The target is a bacterial polyketide cyclase/dehydrase, and the sequence used may cover only one domain of it.

Target sequence: MATVAVETIVDLPAARVWEAIADVGAVHERLLPGRVVAAEIDGGFRTLTMPNGARIRELLIAIDHELRRFAYAVVEGQGLPLTYHQAAFQVFEVEDQARIVWTTDLLPDALAGAVRARVERGIVEMKAVLEAA

Starting design, a 94-residue minibinder: MDRPLRELLDGLAAFLLALYEASERQPDDHILLPAVTDNTYDISHPIGSPEAFEHQYRAIERWYVGSVKGKDAALARAYEELEAAFRRWDRANR

Structure prediction before any mutation:
Amino acid sequence: MATVAVETIVDLPAARVWEAIADVGAVHERLLPGRVVAAEIDGGFRTLTMPNGARIRELLIAIDHELRRFAYAVVEGQGLPLTYHQAAFQVFEVEDQARIVWTTDLLPDALAGAVRARVERGIVEMKAVLEAA
Amino acid sequence: MDRPLRELLDGLAAFLLALYEASERQPDDHILLPAVTDNTYDISHPIGSPEAFEHQYRAIERWYVGSVKGKDAALARAYEELEAAFRRWDRANR
């Protein structure tokens, strides 16, 4: 099992950043509008649609407003040949700014580099979108 | 996990890493975008299933042969190894 962790500082209050992350049905508008074009929520699952029409399904594991932590797992559809996936966002207050930590646990271990590359790009895009809103 | 499946997964991972590296060497070539594997998302196949890996390989094959062949030597070597691993896995499962 490999774990990838990336983080960034966002020049907004932690509560504002957490509000955007916890709004899980709006990920395609508030966090990753170029990477995801639609998100649909149904019964504890979220289905994401990519620009080319491809879709994945995610189990929404937990939204904890006290910890400011959102955990999820891809269960169907593959952008990478994973056999296991679980991820989380957590938001921490750093003075008047927010620190986002994005962690992903995965198998097989050989995909850790590919996952890191994707989430590193994703967190940079997310920071830019959040700071422009 | 049996050996043919492990080799297929290793080949897929190595190909995706080689694609990332090729896209960095050729940042103006929009065909070499690392998001090529997003074309393999199909919610009819649970992650980790053999059907999902076959689906992913077939999507890569169509894209590689149709658009990418000849663009990058390292990626071509990774694709050849992936293709060989897929053929071994497919024979083991027929």

The target's site centred on a loop from G77 to L82, flanked by strands carrying V75, E76 and Y84. Nearby lay a nonpolar patch at P108, A110 and L111, a helix presenting A114, A117, R118 and R121, and a rim including R35 and A54 to I56. All structures and outcomes here were computed, and none was measured. Every edit was made to the binder, and each round was compared with the running best from which it was built.

## Round 1: A13V

A13V enlarged a side chain on helix 1. The starting design had no reliable placement on the target, so the alanine's contacts were unknown. Predicted binding became far stronger, and the edit was kept. V13 rested against target L111, suggesting that the extra nonpolar bulk helped seat the helix.

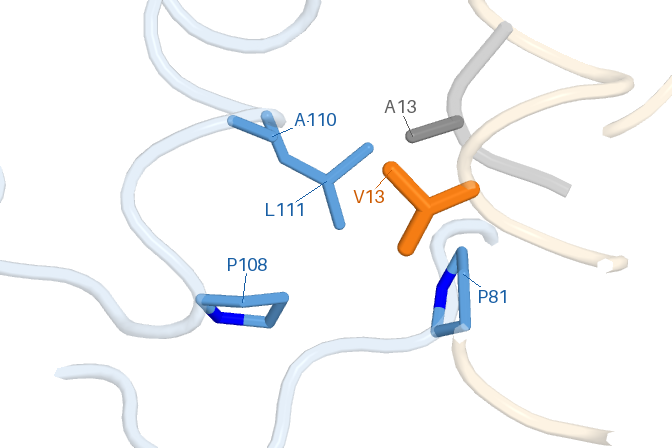
Close-up of A13V, with the old side chain in gray, the new one in orange, and target P81, P108, A110 and L111 in blue. Only one of the repeated predictions is pictured each time, with dashes for its possible hydrogen bonds; some don't hold up in repeat predictions, and the text doesn't count them.

## Round 2: D42G/I47L

In the binder's loop, D42 had grazed target G77, while I47 had lain against V74, V75, E76 and Y84, pairing its backbone with V75. D42G/I47L ranked far lower and was dropped. No dependable pose remained. Isoleucine's branching near the backbone may suit this strand-like pairing better than leucine's shape, but neither edit was isolated.

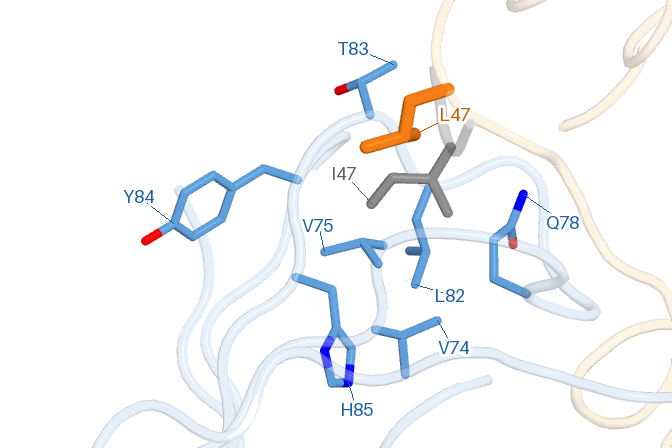
I47L, laid onto the earlier pose, near target V74, V75, L82 and Y84.

## Round 3: T37S/I43H

T37S/I43H changed a helix 2 threonine that brushed target G79 and R118 and a loop isoleucine that leaned on R55 and I56. Predicted affinity was about the same, so the running best stood. S37 held no lasting contact, and H43 retained target R55. The lost contacts probably mattered little.

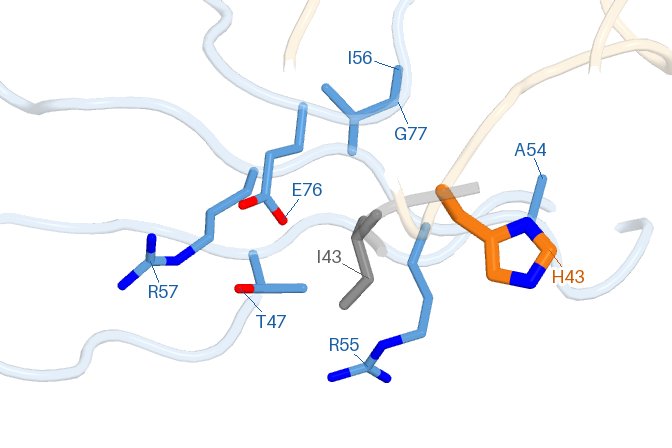
I43H beside target R55, I56, E76 and G77.

## Round 4: Y41F

Y41F removed the hydroxyl from a loop tyrosine nestled among target M50, A54, I56 and G77 to G79. The edit was predicted to destabilize the complex greatly and was discarded. The binder could no longer be placed with confidence. The hydroxyl apparently mattered in this setting, though no hydrogen bond was identified to explain why.

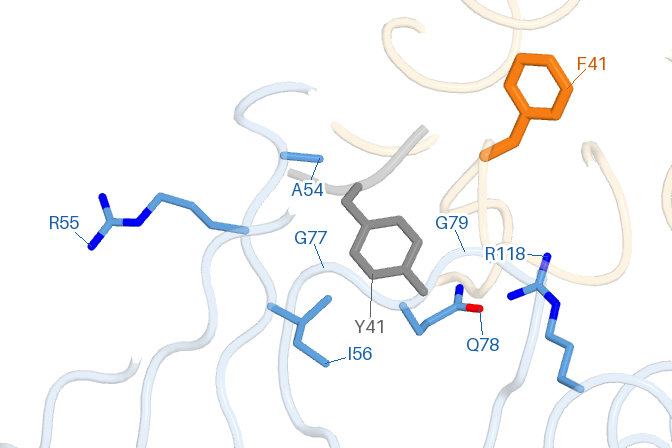
Y41F, superimposed on the earlier pose, among target A54, I56 and G77 to G79.

## Round 5: Y41F/H45R/G48N

The same tyrosine edit was joined by H45R and G48N. Binder H45 had lightly touched target E76 and G77, and G48 had shared a backbone hydrogen bond with L82. By the model, this variant was far less likely to bind, and it was set aside. Its pose was uncertain. Since Y41F alone had done likewise, the other edits could not be judged.

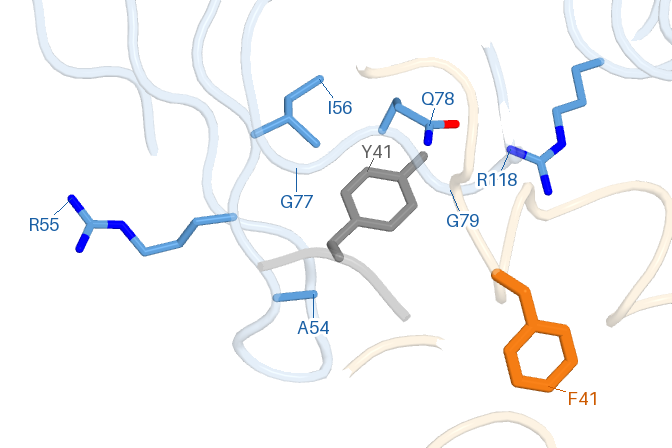
Y41F from the triple variant, laid onto the earlier pose near target A54, I56 and Q78.

## Round 6: Y20V/Y41Q

Y20V/Y41Q replaced two tyrosines, one on helix 1 against target A114 and the loop tyrosine lying by I56 and G77 to G79. The pair ranked higher and became the running best. Neither new residue kept a steady contact. Binder S44 now met target E76, binder H45 paired its backbone with G77, and binder Q56 moved its hydrogen bond from the G79 backbone to that of L80. Binder I43 left target R55 and I56. Removing the rings may have let the interface resettle.

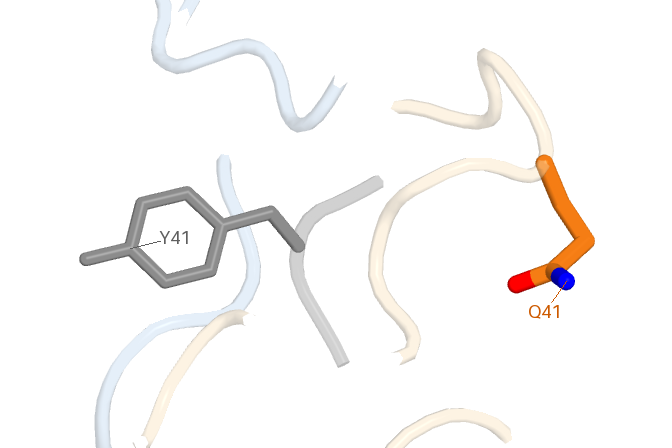
Y41Q, with the old binder laid onto the new pose and no target residue near enough to draw.

## Round 7: P46L/Q56R

Before P46L/Q56R, the loop proline skimmed target V75 and E76, and the helix 3 glutamine lay against P81 while hydrogen bonding to the L80 backbone. Predicted binding was far weaker, and neither edit was kept. No clear pose emerged. Lost proline rigidity or a long, charged arginine against the target's loop could have been responsible.

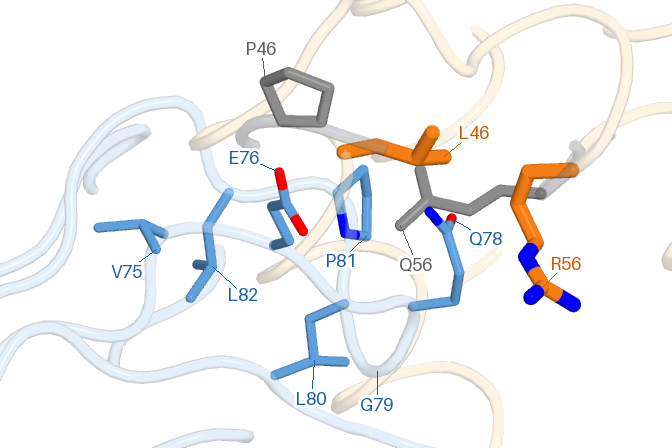
Q56R and P46L, placed on the earlier pose, with target V75, E76, L80 and P81.

## Round 8: N39D

N39D put a negative charge on a loop residue that only brushed target A54, R55 and Q78. The ranking hardly moved, and the running best was retained. D39 grazed target N52, and binder Q56 gained a hydrogen bond to the target's G79 backbone. Position 39 seemed too loosely engaged here for charge to matter.

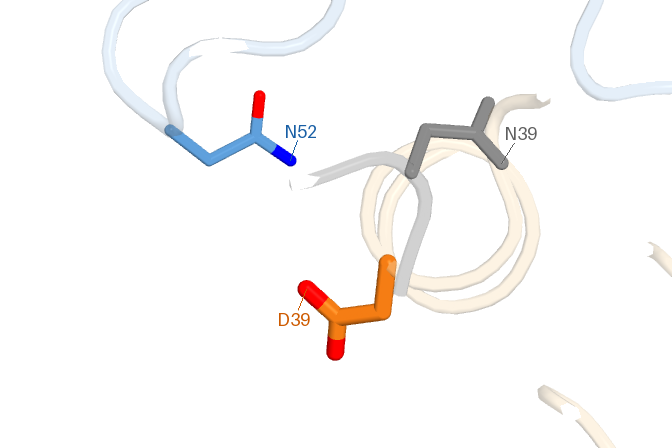
N39D near target N52, with the old binder laid onto the new pose.

## Round 9: H45E/Q56M

H45E/Q56M altered the loop histidine paired with target G77 and the glutamine that contacted L80 and P81. Predicted affinity fell sharply, and the pair was rejected. The model gave no trustworthy pose. Repulsion between binder E45 and nearby target E76 was one possible cause, and loss of the glutamine's hydrogen bonding another.

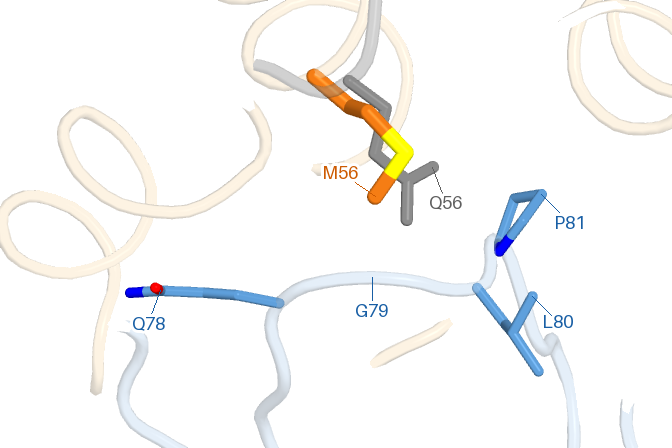
Q56M beside target Q78, G79, L80 and P81.

## Round 10: N39D/H45G/Q56M

N39D/H45G/Q56M changed those same two residues, along with the asparagine lying loosely by target A54, R55 and Q78. Predicted binding was essentially unchanged, and nothing was carried forward. M56 lay against target L80 and P81, G45 grazed E76 and G77, and D39 had no steady partner. Binder I43 gained target R55 and E76, while S44 lost E76. Methionine's tolerance here pointed toward H45E as the liability in round 9, without proving it.

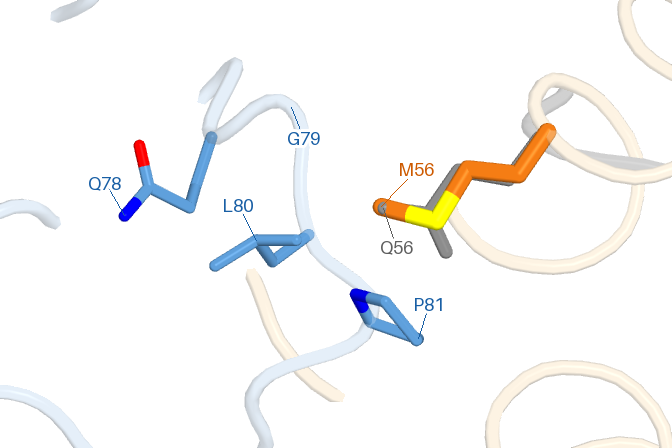
Q56M in the triple variant, with target Q78 to P81.

## Round 11: T40Y

T40Y placed a large ring where a loop threonine had just reached target N52, G53 and A54. It ranked far lower and was dropped. With no convincing pose to inspect, crowding or a distorted loop could only be suspected.

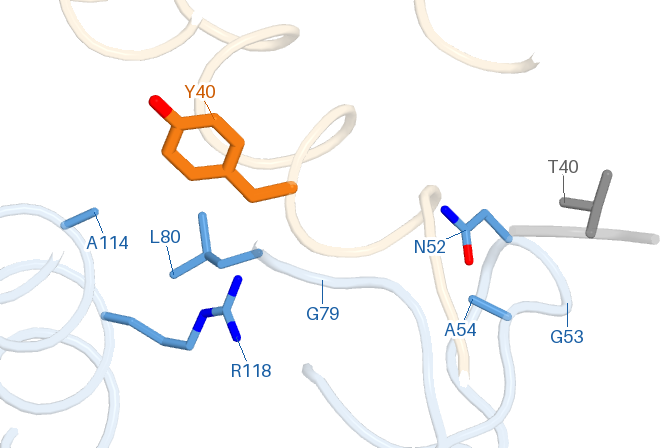
T40Y, overlaid on the earlier pose, near target N52, G53, A54 and R118.

## Round 12: L17V/D42G

L17V/D42G shortened two lightly engaged residues, L17 on helix 1 by target A110 and D42 in the loop by G53 and R55. The pair was predicted to stabilize the complex and was kept. V17 settled against target A110, and G42 brushed Q78. Binder L9 and V13 gained target P108 and binder L16 gained L80, although L9 left P81 and Q56 lost its bond to L80. Helix 1 may have fitted the nonpolar patch more closely. The presence of D42G here also cast suspicion on I47L in round 2.

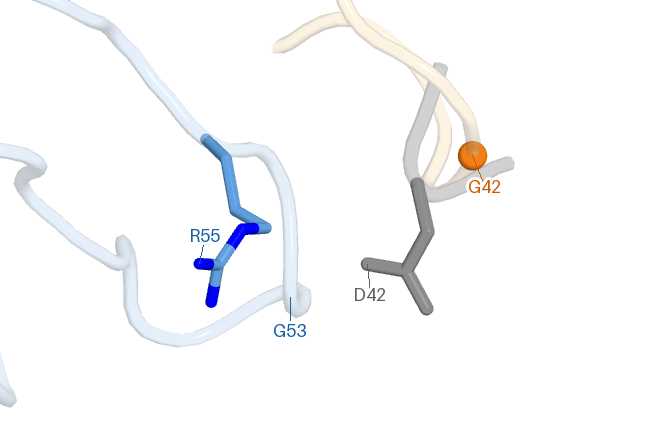
D42G near target G53 and R55.

## Round 13: L9H/T40S/Q41F

Before L9H/T40S/Q41F, the helix 1 leucine touched target P108, the loop threonine grazed A54 and Q78, and the glutamine had come to rest on N52. Predicted affinity was higher, and all three edits were carried forward. H9 contacted target P81 and P108 and hydrogen bonded to the P81 backbone, which a leucine side chain cannot do. F41 lay on target G79, while S40 had no steady contact.

Binder N39 gained target R118, and binder I43 and Q56 bonded to the backbones of G77 and Q78, respectively. Binder L16 left target L111, N39 lost its bond to N52, and Q56 lost its bond to G79. No single edit could be credited, but the contrast with round 4 suggested that phenylalanine's effect at 41 depended on its surroundings.

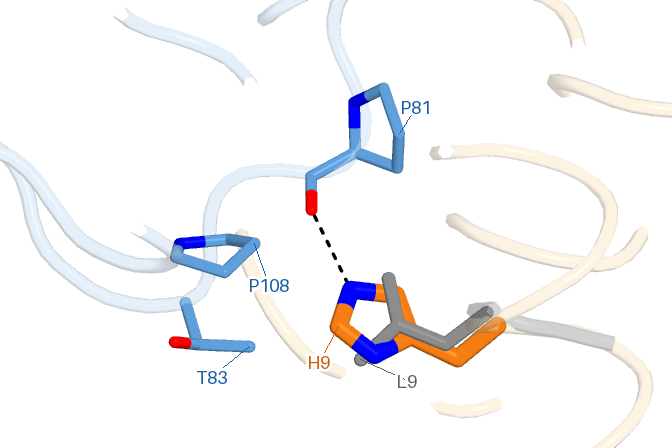
L9H with target P81, T83 and P108.

## Round 14: N39D/W63F

Binder N39 by now hydrogen bonded to target R118 and the backbones of G77 and G79, whereas W63 on helix 3 had no steady target contact. N39D/W63F made predicted binding weaker and was not kept. D39 touched target I56 and formed a salt bridge with R118, which also bonded to the backbone of binder D38. The bonds from position 39 to G77 and G79 were gone, perhaps because aspartate lacks asparagine's donor group. An effect of W63F on the binder's fold could not be excluded.

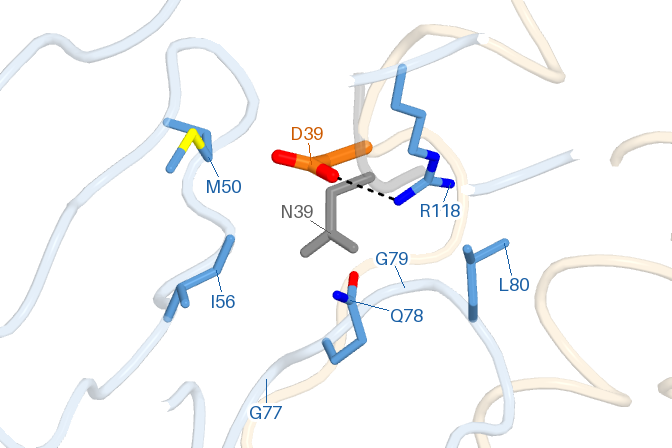
N39D among target I56, G77, G79 and R118.

## Round 15: I43G

I43G removed the side chain from a loop residue whose backbone paired with target G77. The variant was more likely to bind, by the model, and became the running best. G43 only skimmed target R55 and G77, but binder V13, L16 and L33 gained target P81, L111 and A117, respectively. A more flexible loop may have allowed the helices to settle.

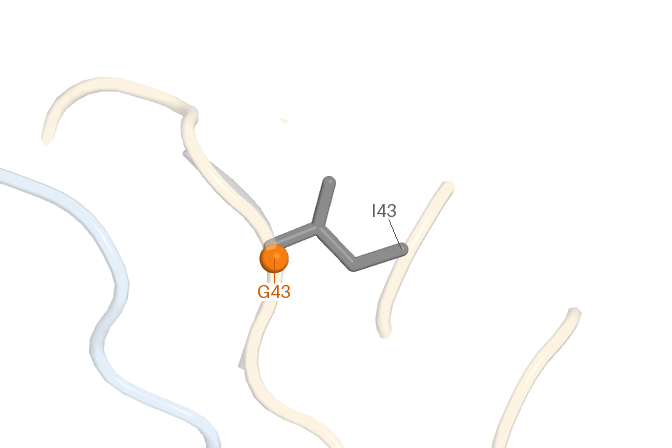
I43G, with no target residue close enough to be shown.

## Round 16: L12F/V36I

L12F/V36I enlarged two helical residues. L12 had rested on target P81, and V36 on A114, with its backbone bonded to R118. Predicted affinity was far lower, and the pair was discarded. Both replacements kept those contacts, and I36 also pressed against target R118. Binder V20 and I47 gained target G113 and E76, respectively. However, binder T37 lost its packing with R118, F41 left G79, and I47 lost its backbone pairing with V75. Added bulk at either position may have shifted the binder.

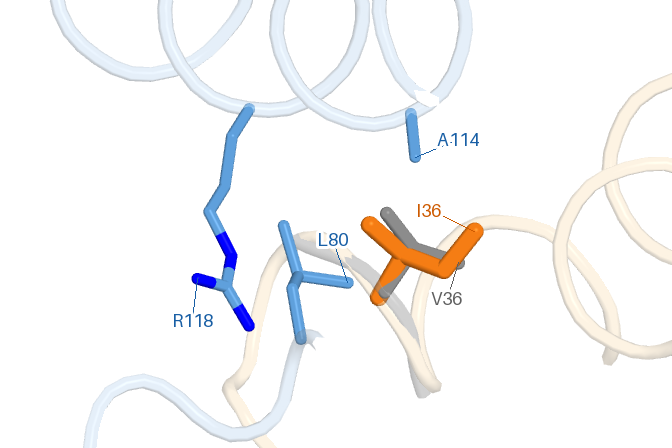
V36I beside target L80, A114 and R118.

## The overall best

The round 15 design was the overall best and ranked far higher than the start, with a confidently predicted interface. It carried L9H/A13V/L17V/Y20V/T40S/Y41F/D42G/I43G.

Final sequence: MDRPLRELHDGLVAFLVALVEASERQPDDHILLPAVTDNSFGGSHPIGSPEAFEHQYRAIERWYVGSVKGKDAALARAYEELEAAFRRWDRANR

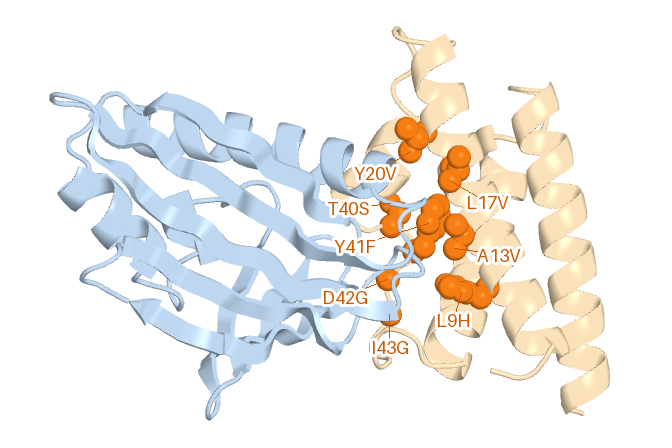
The whole final complex, with the target in pale blue, the binder in pale orange, and side chains that differ from the start as orange spheres.

## What this target wants

The predictions favored modest nonpolar side chains on helix 1, where L12, V13, L16, V17 and V20 covered target L80, P81 and the patch from P108 to A114. Valine at 13 had the clearest individual support. Binder H9 and Q56 combined contact with target P81 and hydrogen bonds to its loop's backbone, though methionine at 56 was tolerated in one combination. Binder F53 also covered P81. On helix 2, L33, V36 and T37 met the target's helix, and acidic D38 paired with target R35.

In the binder's loop, the favored design used the backbones of H45, I47 and G48 to bond with target G77, V75 and L82. It kept proline at 46, an amide at 39 bridging the target's loop and R118, and small residues at 40, 42 and 43. Phenylalanine at 41 fitted only after other positions had changed.

The predictions argued against tyrosine at 40 and, less certainly because the edits came in groups, against extra bulk at 12 and 36, leucine at 46 or 47, glutamate at 45, arginine at 56, and aspartate at 39 once that position was hydrogen bonded to the target's loop.